The target, an SsgA family sporulation and cell division regulator from Streptacidiphilus: METIERDLNASLVLPSGQLVPLEARLEYHELDPLGVRMDFRVGEGVCRWILSRDLLIEGLSRRAGAGDVKIWPLRRDGEQRLRILLVAPSGEALVDASAVEVTAFLDQTLDRVAKGQEVLEIDALIARILRRKARPM

The starting design, an 81-residue minibinder: MSRRATYRVFVQEPDGRWIVYRFRDPEAAAALFAQYFFTSASGSGPFRVRRVRLLTADDLPRAPDLRRAARNARGVRDFNR

Computed backbone of the complex, before any changes:
Amino acid sequence: METIERDLNASLVLPSGQLVPLEARLEYHELDPLGVRMDFRVGEGVCRWILSRDLLIEGLSRRAGAGDVKIWPLRRDGEQRLRILLVAPSGEALVDASAVEVTAFLDQTLDRVAKGQEVLEIDALIARILRRKARPM
Amino acid sequence: MSRRATYRVFVQEPDGRWIVYRFRDPEAAAALFAQYFFTSASGSGPFRVRRVRLLTADDLPRAPDLRRAARNARGVRDFNR
Repeated sequence: METIERDLNASLVLPSGQLVPLEARLEYHELDPLGVRMDFRVGEGVCRWILSRDLLIEGLSRRAGAGDVKIWPLRRDGEQRLRILLVAPSGEALVDASAVEVTAFLDQTLDRVAKGQEVLEIDALIARILRRKARPM
Repeated sequence: MSRRATYRVFVQEPDGRWIVYRFRDPEAAAALFAQYFFTSASGSGPFRVRRVRLLTADDLPRAPDLRRAARNARGVRDFNR
């Protein structure tokens, strides 16, 4: 049971519109089947954001968002891009990423856990937690 | 050499006081902003702050809250060469 991982060509979008490369990585774990981990390497640390897989899928086609993450598609010079707005108490950051790379990653996750099957993976996790409490007691 | 925007990174420390960093280099401004933004969301380390904002100088007239922050800043650090 392996983690699905992909380095992501991402950039921070500056107020001027200029793009500055941002080291990012996507991860998917079938034990957390609703979420996609987006890790940013900043300085000597790694900072993790957890995004809804469904939100990413929707954001490839239309504006989607809830709470602290908004996602929408953007065409730039004939290339499909994905814009991801991250909102925190301290402020906001706008990230630009390759739609092709995000799509390829999401396709891998869907091969592992199909859309609509995420509930069964969550139920399996809960059952394992409850079995662990009953056994090791 | 093309004309470049000057960037300002506004940082509000946990005590509420502001520091303003000024850059011509977009990559340096982005690096500092990213360091504060992403690590403050994690809640640890020396870059723990209440707020961090990145603007160009051209955007500042449209940000009255940050104009006030600049007047109240405890320091301005200039990295324009």

The site is a largely hydrophobic surface formed by the target's strands and neighboring loops. The binder's first helix lies across it, placing F33 against target L12 and A93, F37 against target W49, L86, A88 and G91 to A93, and F38 among target L22, F40, V42, C47, W49 and L86. From the binder's strands, Y7 and L54 meet target L14 to S16, and V52 forms a backbone hydrogen bond with target S90.

All structures and binding outcomes here are computed predictions, and none comes from an experiment. Each step mutates the template, meaning the best binder so far.

## Step 1: positions 7, 37, 38

What do Y7H, F37Y and F38M do to the starting design? Predicted affinity falls sharply, so the template stays. The model cannot place this binder reliably, leaving no new contacts to inspect. Burying a hydroxyl at 37 or losing the ring at 38 could spoil the hydrophobic fit, while histidine may pack less well on target L14.

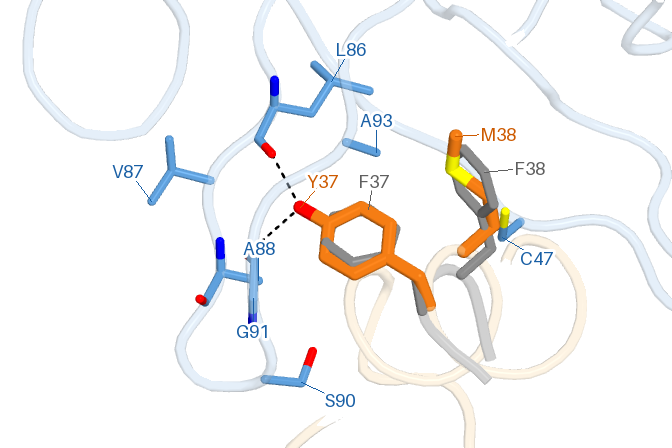
F37Y and F38M, with old side chains gray, new ones orange, and target residues, including C47, L86, A88 and A93, blue. In every panel, a dashed line is a polar contact in that particular model; the text goes by what most predictions agree on, which may be fewer bonds.

## Step 2: positions 7, 59, 65

How does the design fare with Y7F, D59Q and D65E? It is more likely to bind, by the model, and becomes the template. Binder F7 gives up tyrosine's hydrogen bond to target S16 but still rests on L14 and S16, and binder A30 gains contact with target L14. Binder Q59 only grazes target P15, and E65 has no lasting contact. Closer nonpolar packing may help, though no mutation is tested alone.

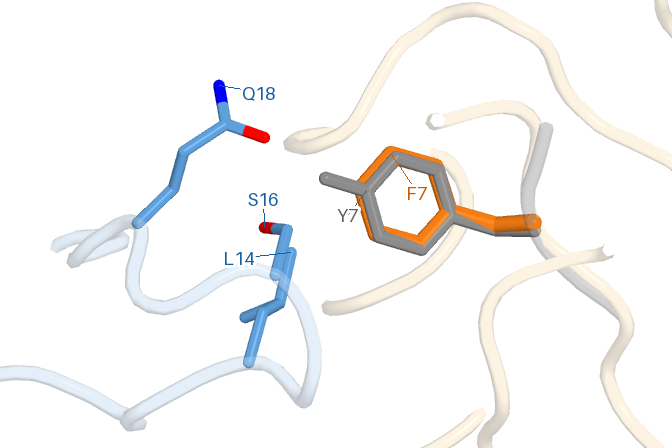
Y7F beside target L14, S16 and Q18.

## Step 3: positions 7, 38, 40

What follows from F7M, F38T and S40T? Predicted binding is greatly reduced, and the mutations are dropped. No dependable complex emerges. Small, polar threonine probably cannot fill the space binder F38 occupies between target F40, W49 and L86. The packing at binder position 7 and the hydrogen bond from binder S40 to target S90 may also suffer.

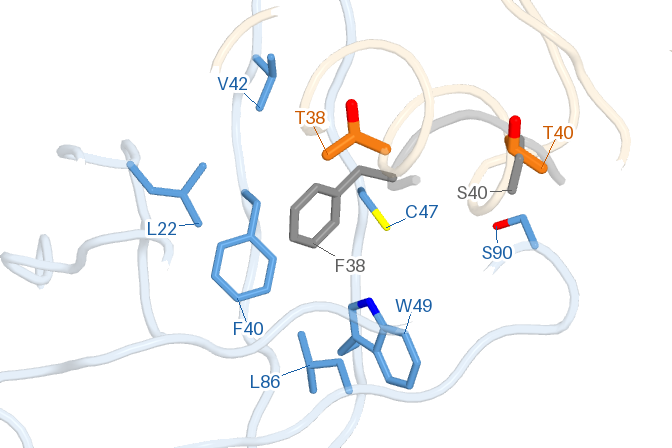
F38T and S40T with target F40, W49, L86, S90 and their neighbors.

## Step 4: positions 9, 50, 79

Where do V9L, R50K and F79M leave the design? Predicted affinity rises, and all three enter the template. Binder positions 9 and 79 make no steady target contact before or after, and K50, like the arginine, merely brushes target P89 and S90. New packing appears elsewhere: binder F7 on target P15, and binder V52 on target S90. The benefit may be indirect, through how the binder's strands settle.

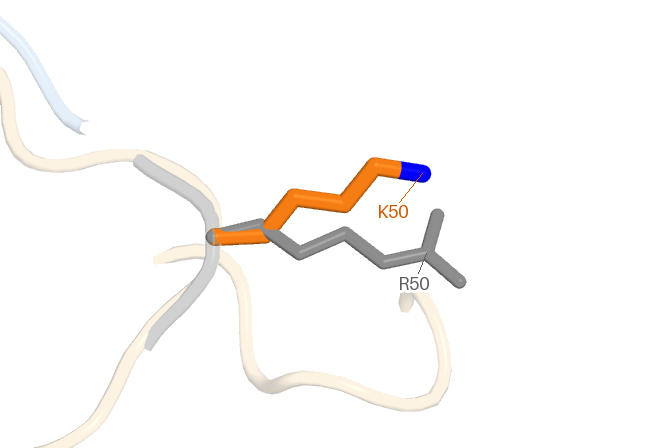
R50K, with no target residue near enough to draw.

## Step 5: positions 27, 37, 40

How are E27L, F37H and S40D, all in the first helix, received? They are strongly disfavored by the calculation and set aside. Binder H37 forms hydrogen bonds to the backbone of target L86 and G91 but loses phenylalanine's packing on W49 and A88. Binder F38 also loses target W49, while binder L27 settles onto target V20 and binder D40 loses a light touch on target S90. The new contacts seem a poor trade for the aromatic cluster.

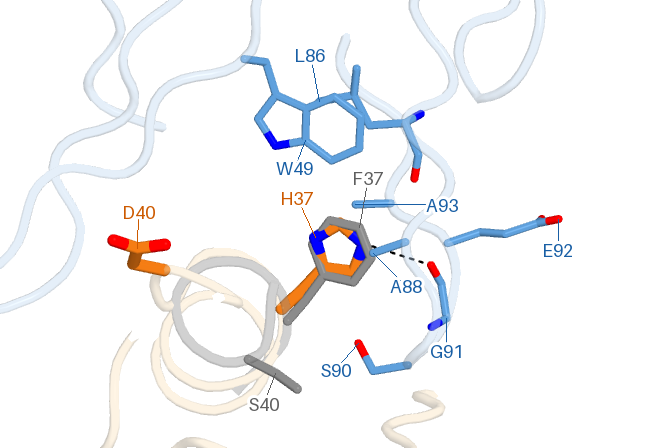
F37H and S40D near target W49, L86, A88 and S90 to A93.

## Step 6: positions 27, 34, 41

What is the effect of E27Q, A34E and A41N? Predicted binding is essentially unchanged, and the template stays. Binder Q27 and N41 remain at the fringe, near target V20 and A88 respectively. The longer E34 reaches target L12 and L22, but binder A30 loses target L14. Any gain from packing may be offset by that loss, or by putting a charge beside leucines.

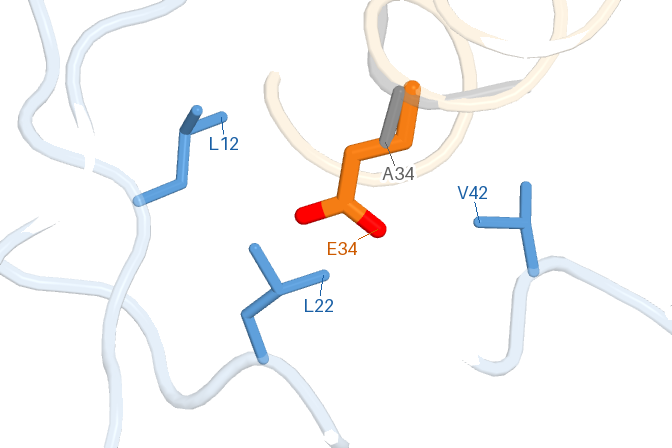
A34E with target L12, L22 and V42.

## Step 7: positions 5, 26, 41

What happens with A5T, P26T and A41F? The variant is much less likely to bind, by the model, and is discarded. The binder shifts, and its F41 meets target L125, outside the original site. Position 26 loses target Q18, binder F7 loses target P15, and binder F38 loses target W49. A bulky ring in place of alanine may push the helix out of position.

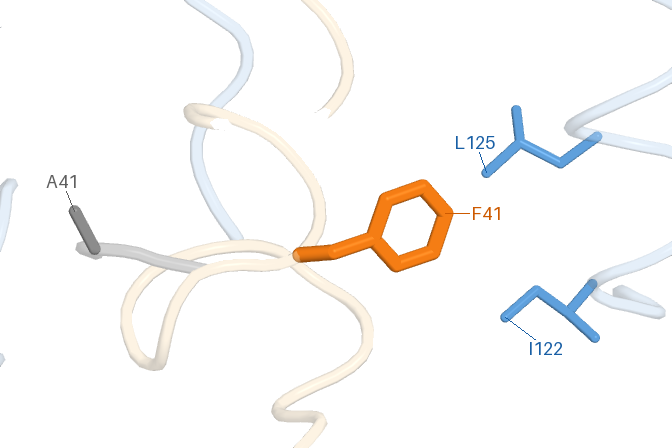
A41F near target I122 and L125, with the old binder laid onto the new pose.

## Step 8: positions 26, 37, 38

How do P26L, F37Y and F38K compare with the template? Predicted affinity falls steeply, and none is kept. The model finds no convincing arrangement for the pair. Lysine would bring a charge into the nonpolar pocket that holds binder F38, a likely penalty, though the added hydroxyl at 37 and the loss of proline beside target Q18 may contribute.

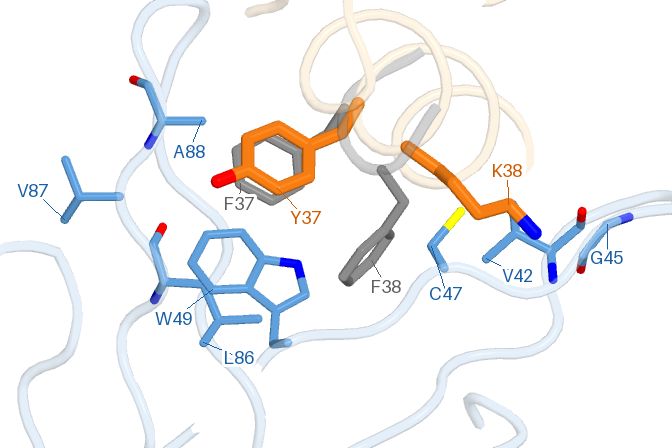
F37Y and F38K laid onto the earlier design's pose, near target V42, C47, W49 and L86.

## Step 9: positions 7, 38, 40

What comes of F7S, F38D and S40N? The calculation heavily disfavors them, so the template stands. Again the binder has no reliable placement. Two rings that cover nonpolar surface, around target L14 and in the pocket by target W49, give way to short polar groups. Aspartate is especially costly to remove from water, which plausibly adds to the loss.

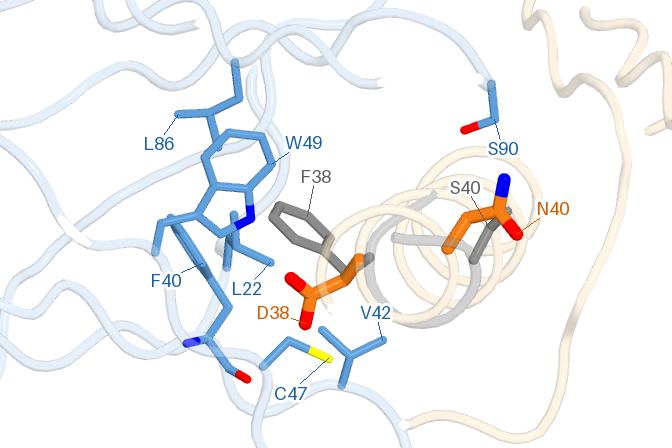
F38D and S40N laid onto the earlier design's pose, near target F40, W49, L86 and S90.

## Step 10: positions 39, 66, 75

What do T39Q, L66F and G75A bring? Predicted binding is improved, making this the new template. Binder Q39 skims target C47 as threonine did, positions 66 and 75 stay off the interface, and binder Q59 loses a hydrogen bond to the backbone of target P15. These contacts do not explain the gain. A steadier fold is possible, since glutamine generally suits a helix better than threonine.

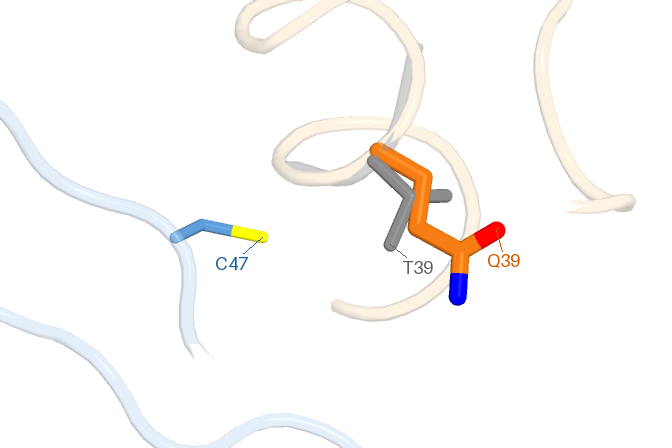
T39Q beside target C47.

## Step 11: positions 7, 33, 54

How does the template respond to F7D, F33V and L54M? Predicted affinity falls a long way, and the variant is dropped. Binder D7 lets go of target L14, P15 and S16, and the smaller V33 keeps target L12 but not A93. Binder M54 adds contact with target L14 while binder A30 loses it. Thinner hydrophobic cover on this side of the site is the likely cause.

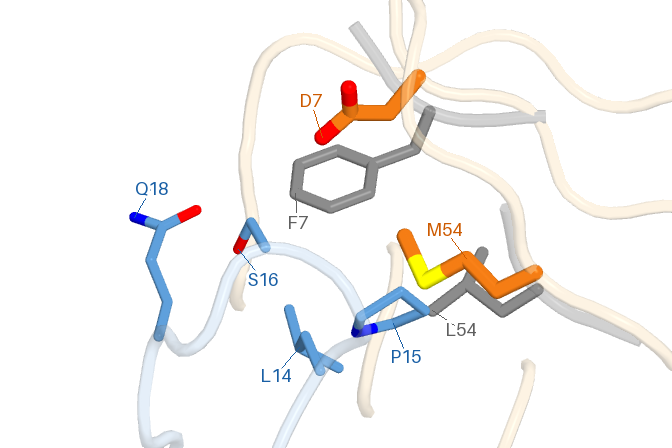
F7D and L54M with target L14, P15, S16 and Q18.

## Step 12: positions 26, 30, 38

What results from P26R, A30L and F38W? The design is far less likely to bind, by the model, and is not kept. No trustworthy complex is predicted. All three side chains grow, so crowding is a reasonable guess: tryptophan may overfill the pocket at 38, and leucine may not fit where alanine meets target L14 and V20.

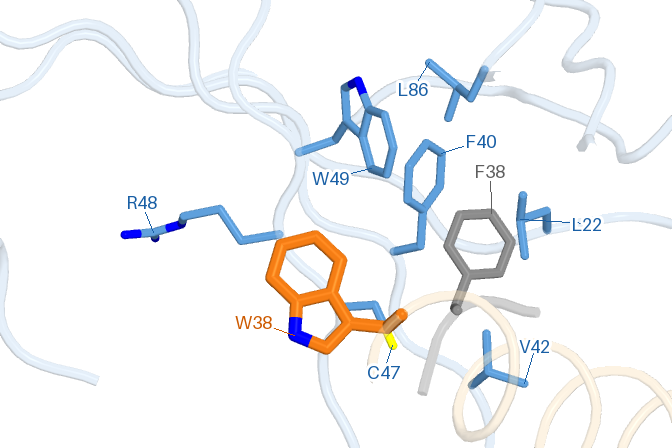
F38W among target L22, F40, V42, C47, W49 and L86.

## Step 13: positions 5, 38, 55

How do A5H, F38M and L55Y fare? Predicted binding is reduced, and the template stays. Binder M38 holds target F40, V42, C47 and W49 but no longer reaches L22 or L86. Binder H5 gains packing on target S16, binder R53 bonds to the backbone of target S90, and position 55 still only brushes target P15. These additions apparently cannot make up for a partly filled pocket.

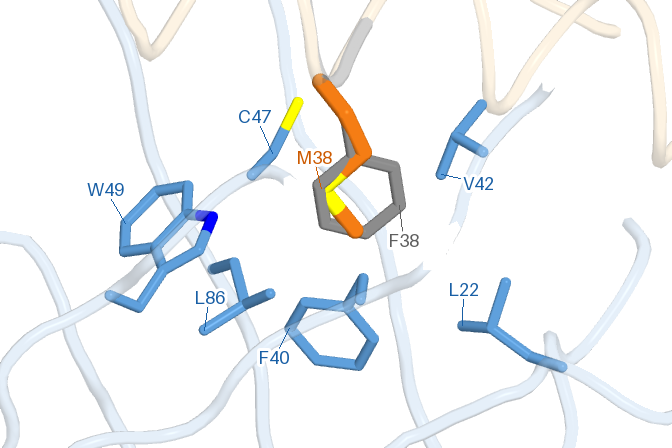
F38M with target L22, F40, V42, C47, W49 and L86.

## Step 14: positions 7, 9, 59

What if F7Y, L9V and Q59D restore three starting residues? The combination is disfavored by the calculation and left behind. Binder Y7 regains its hydrogen bond to target S16 but loses target P15. Binder A30, V52 and T56 lose their packing on target L14, S90 and P15, respectively. Position 9 still has no steady target contact, so any part it plays in this loosening is presumably indirect.

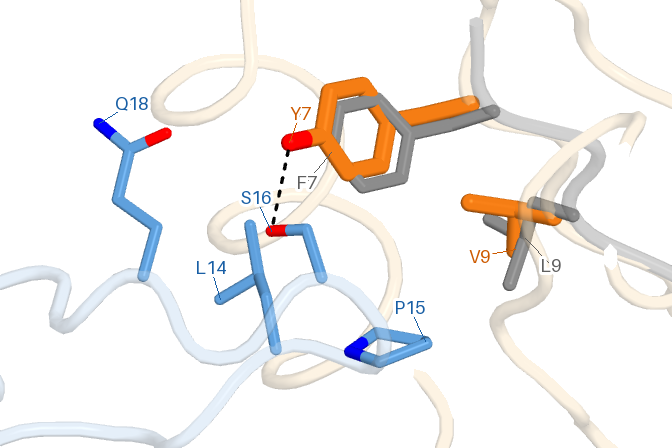
F7Y and L9V, shown with target L14, P15, S16 and Q18.

## Step 15: positions 26, 27, 37

Where do P26H, E27Y and F37T lead? Predicted affinity falls markedly, and none carries forward. Binder H26 and Y27 add packing on target L14 and V20, but T37 retains only target E92 and A93. Binder F38 loses target W49, and binder F7 and F33 also shed contacts. As in step 5, the pattern suggests that the ring at 37 helps seat its neighbors.

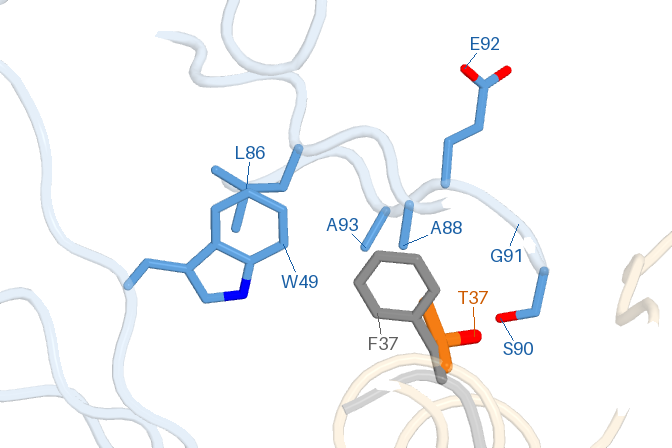
F37T near target W49, L86, A88 and S90 to A93.

## Step 16: positions 7, 26, 59

What happens when F7Y and Q59D come with P26A? Predicted binding is about the same, so the template is retained. Binder Y7 keeps its packing on target L14, P15 and S16 and forms hydrogen bonds to S16 and Q18, while binder A26 has only a light touch on target Q18. The contrast with step 14 hints that leucine at 9 matters, although P26A could instead be compensating.

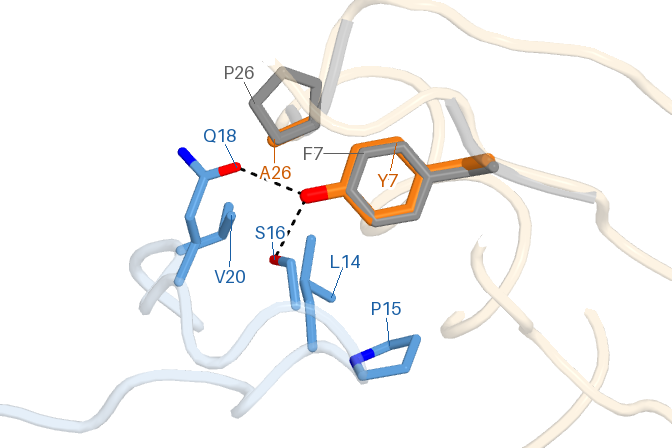
F7Y and P26A with target L14, P15, S16, Q18 and V20.

## What the predictions favor

The best design is the template from step 10, which is far more likely to bind than the start, by the model. It carries Y7F, V9L, T39Q, R50K, D59Q, D65E, L66F, G75A and F79M.

Its sequence: MSRRATFRLFVQEPDGRWIVYRFRDPEAAAALFAQYFFQSASGSGPFRVKRVRLLTADQLPRAPEFRRAARNARAVRDMNR

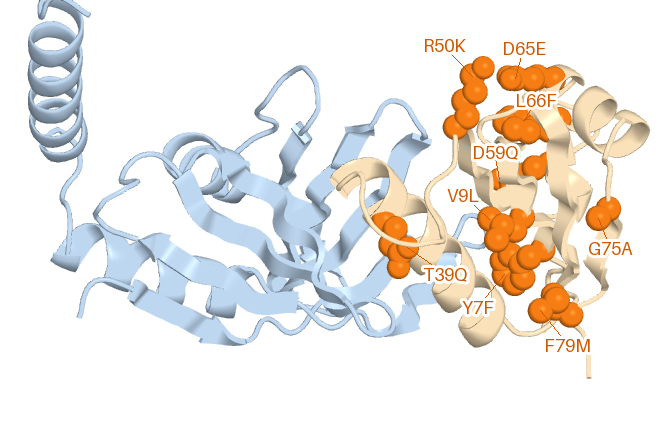
The final complex, with the target pale blue, the binder pale orange and side chains that differ from the start as orange spheres.

The predictions favor phenylalanine at binder positions 37 and 38, packed together around target W49 and L86. Every variant that replaces either loses predicted affinity, whether the substitute is polar, charged, flexible or larger, although other mutations always accompany it.

At binder position 7, they favor phenylalanine or tyrosine against target L14 to S16. Support comes from binder F33 on target L12 and A93, binder L54 and T56 on target P15, and the backbone hydrogen bond from binder V52 to target S90. Variants with bulky residues at binder positions 30 or 41 are disfavored, and the best design keeps alanine at both.

The predicted gains come from groups of mostly modest mutations at the rim or away from the interface, with the central rings intact. The calculations argue against putting charge at the aromatic positions, or trading their hydrophobic packing for hydrogen bonds and extra contacts at the edge.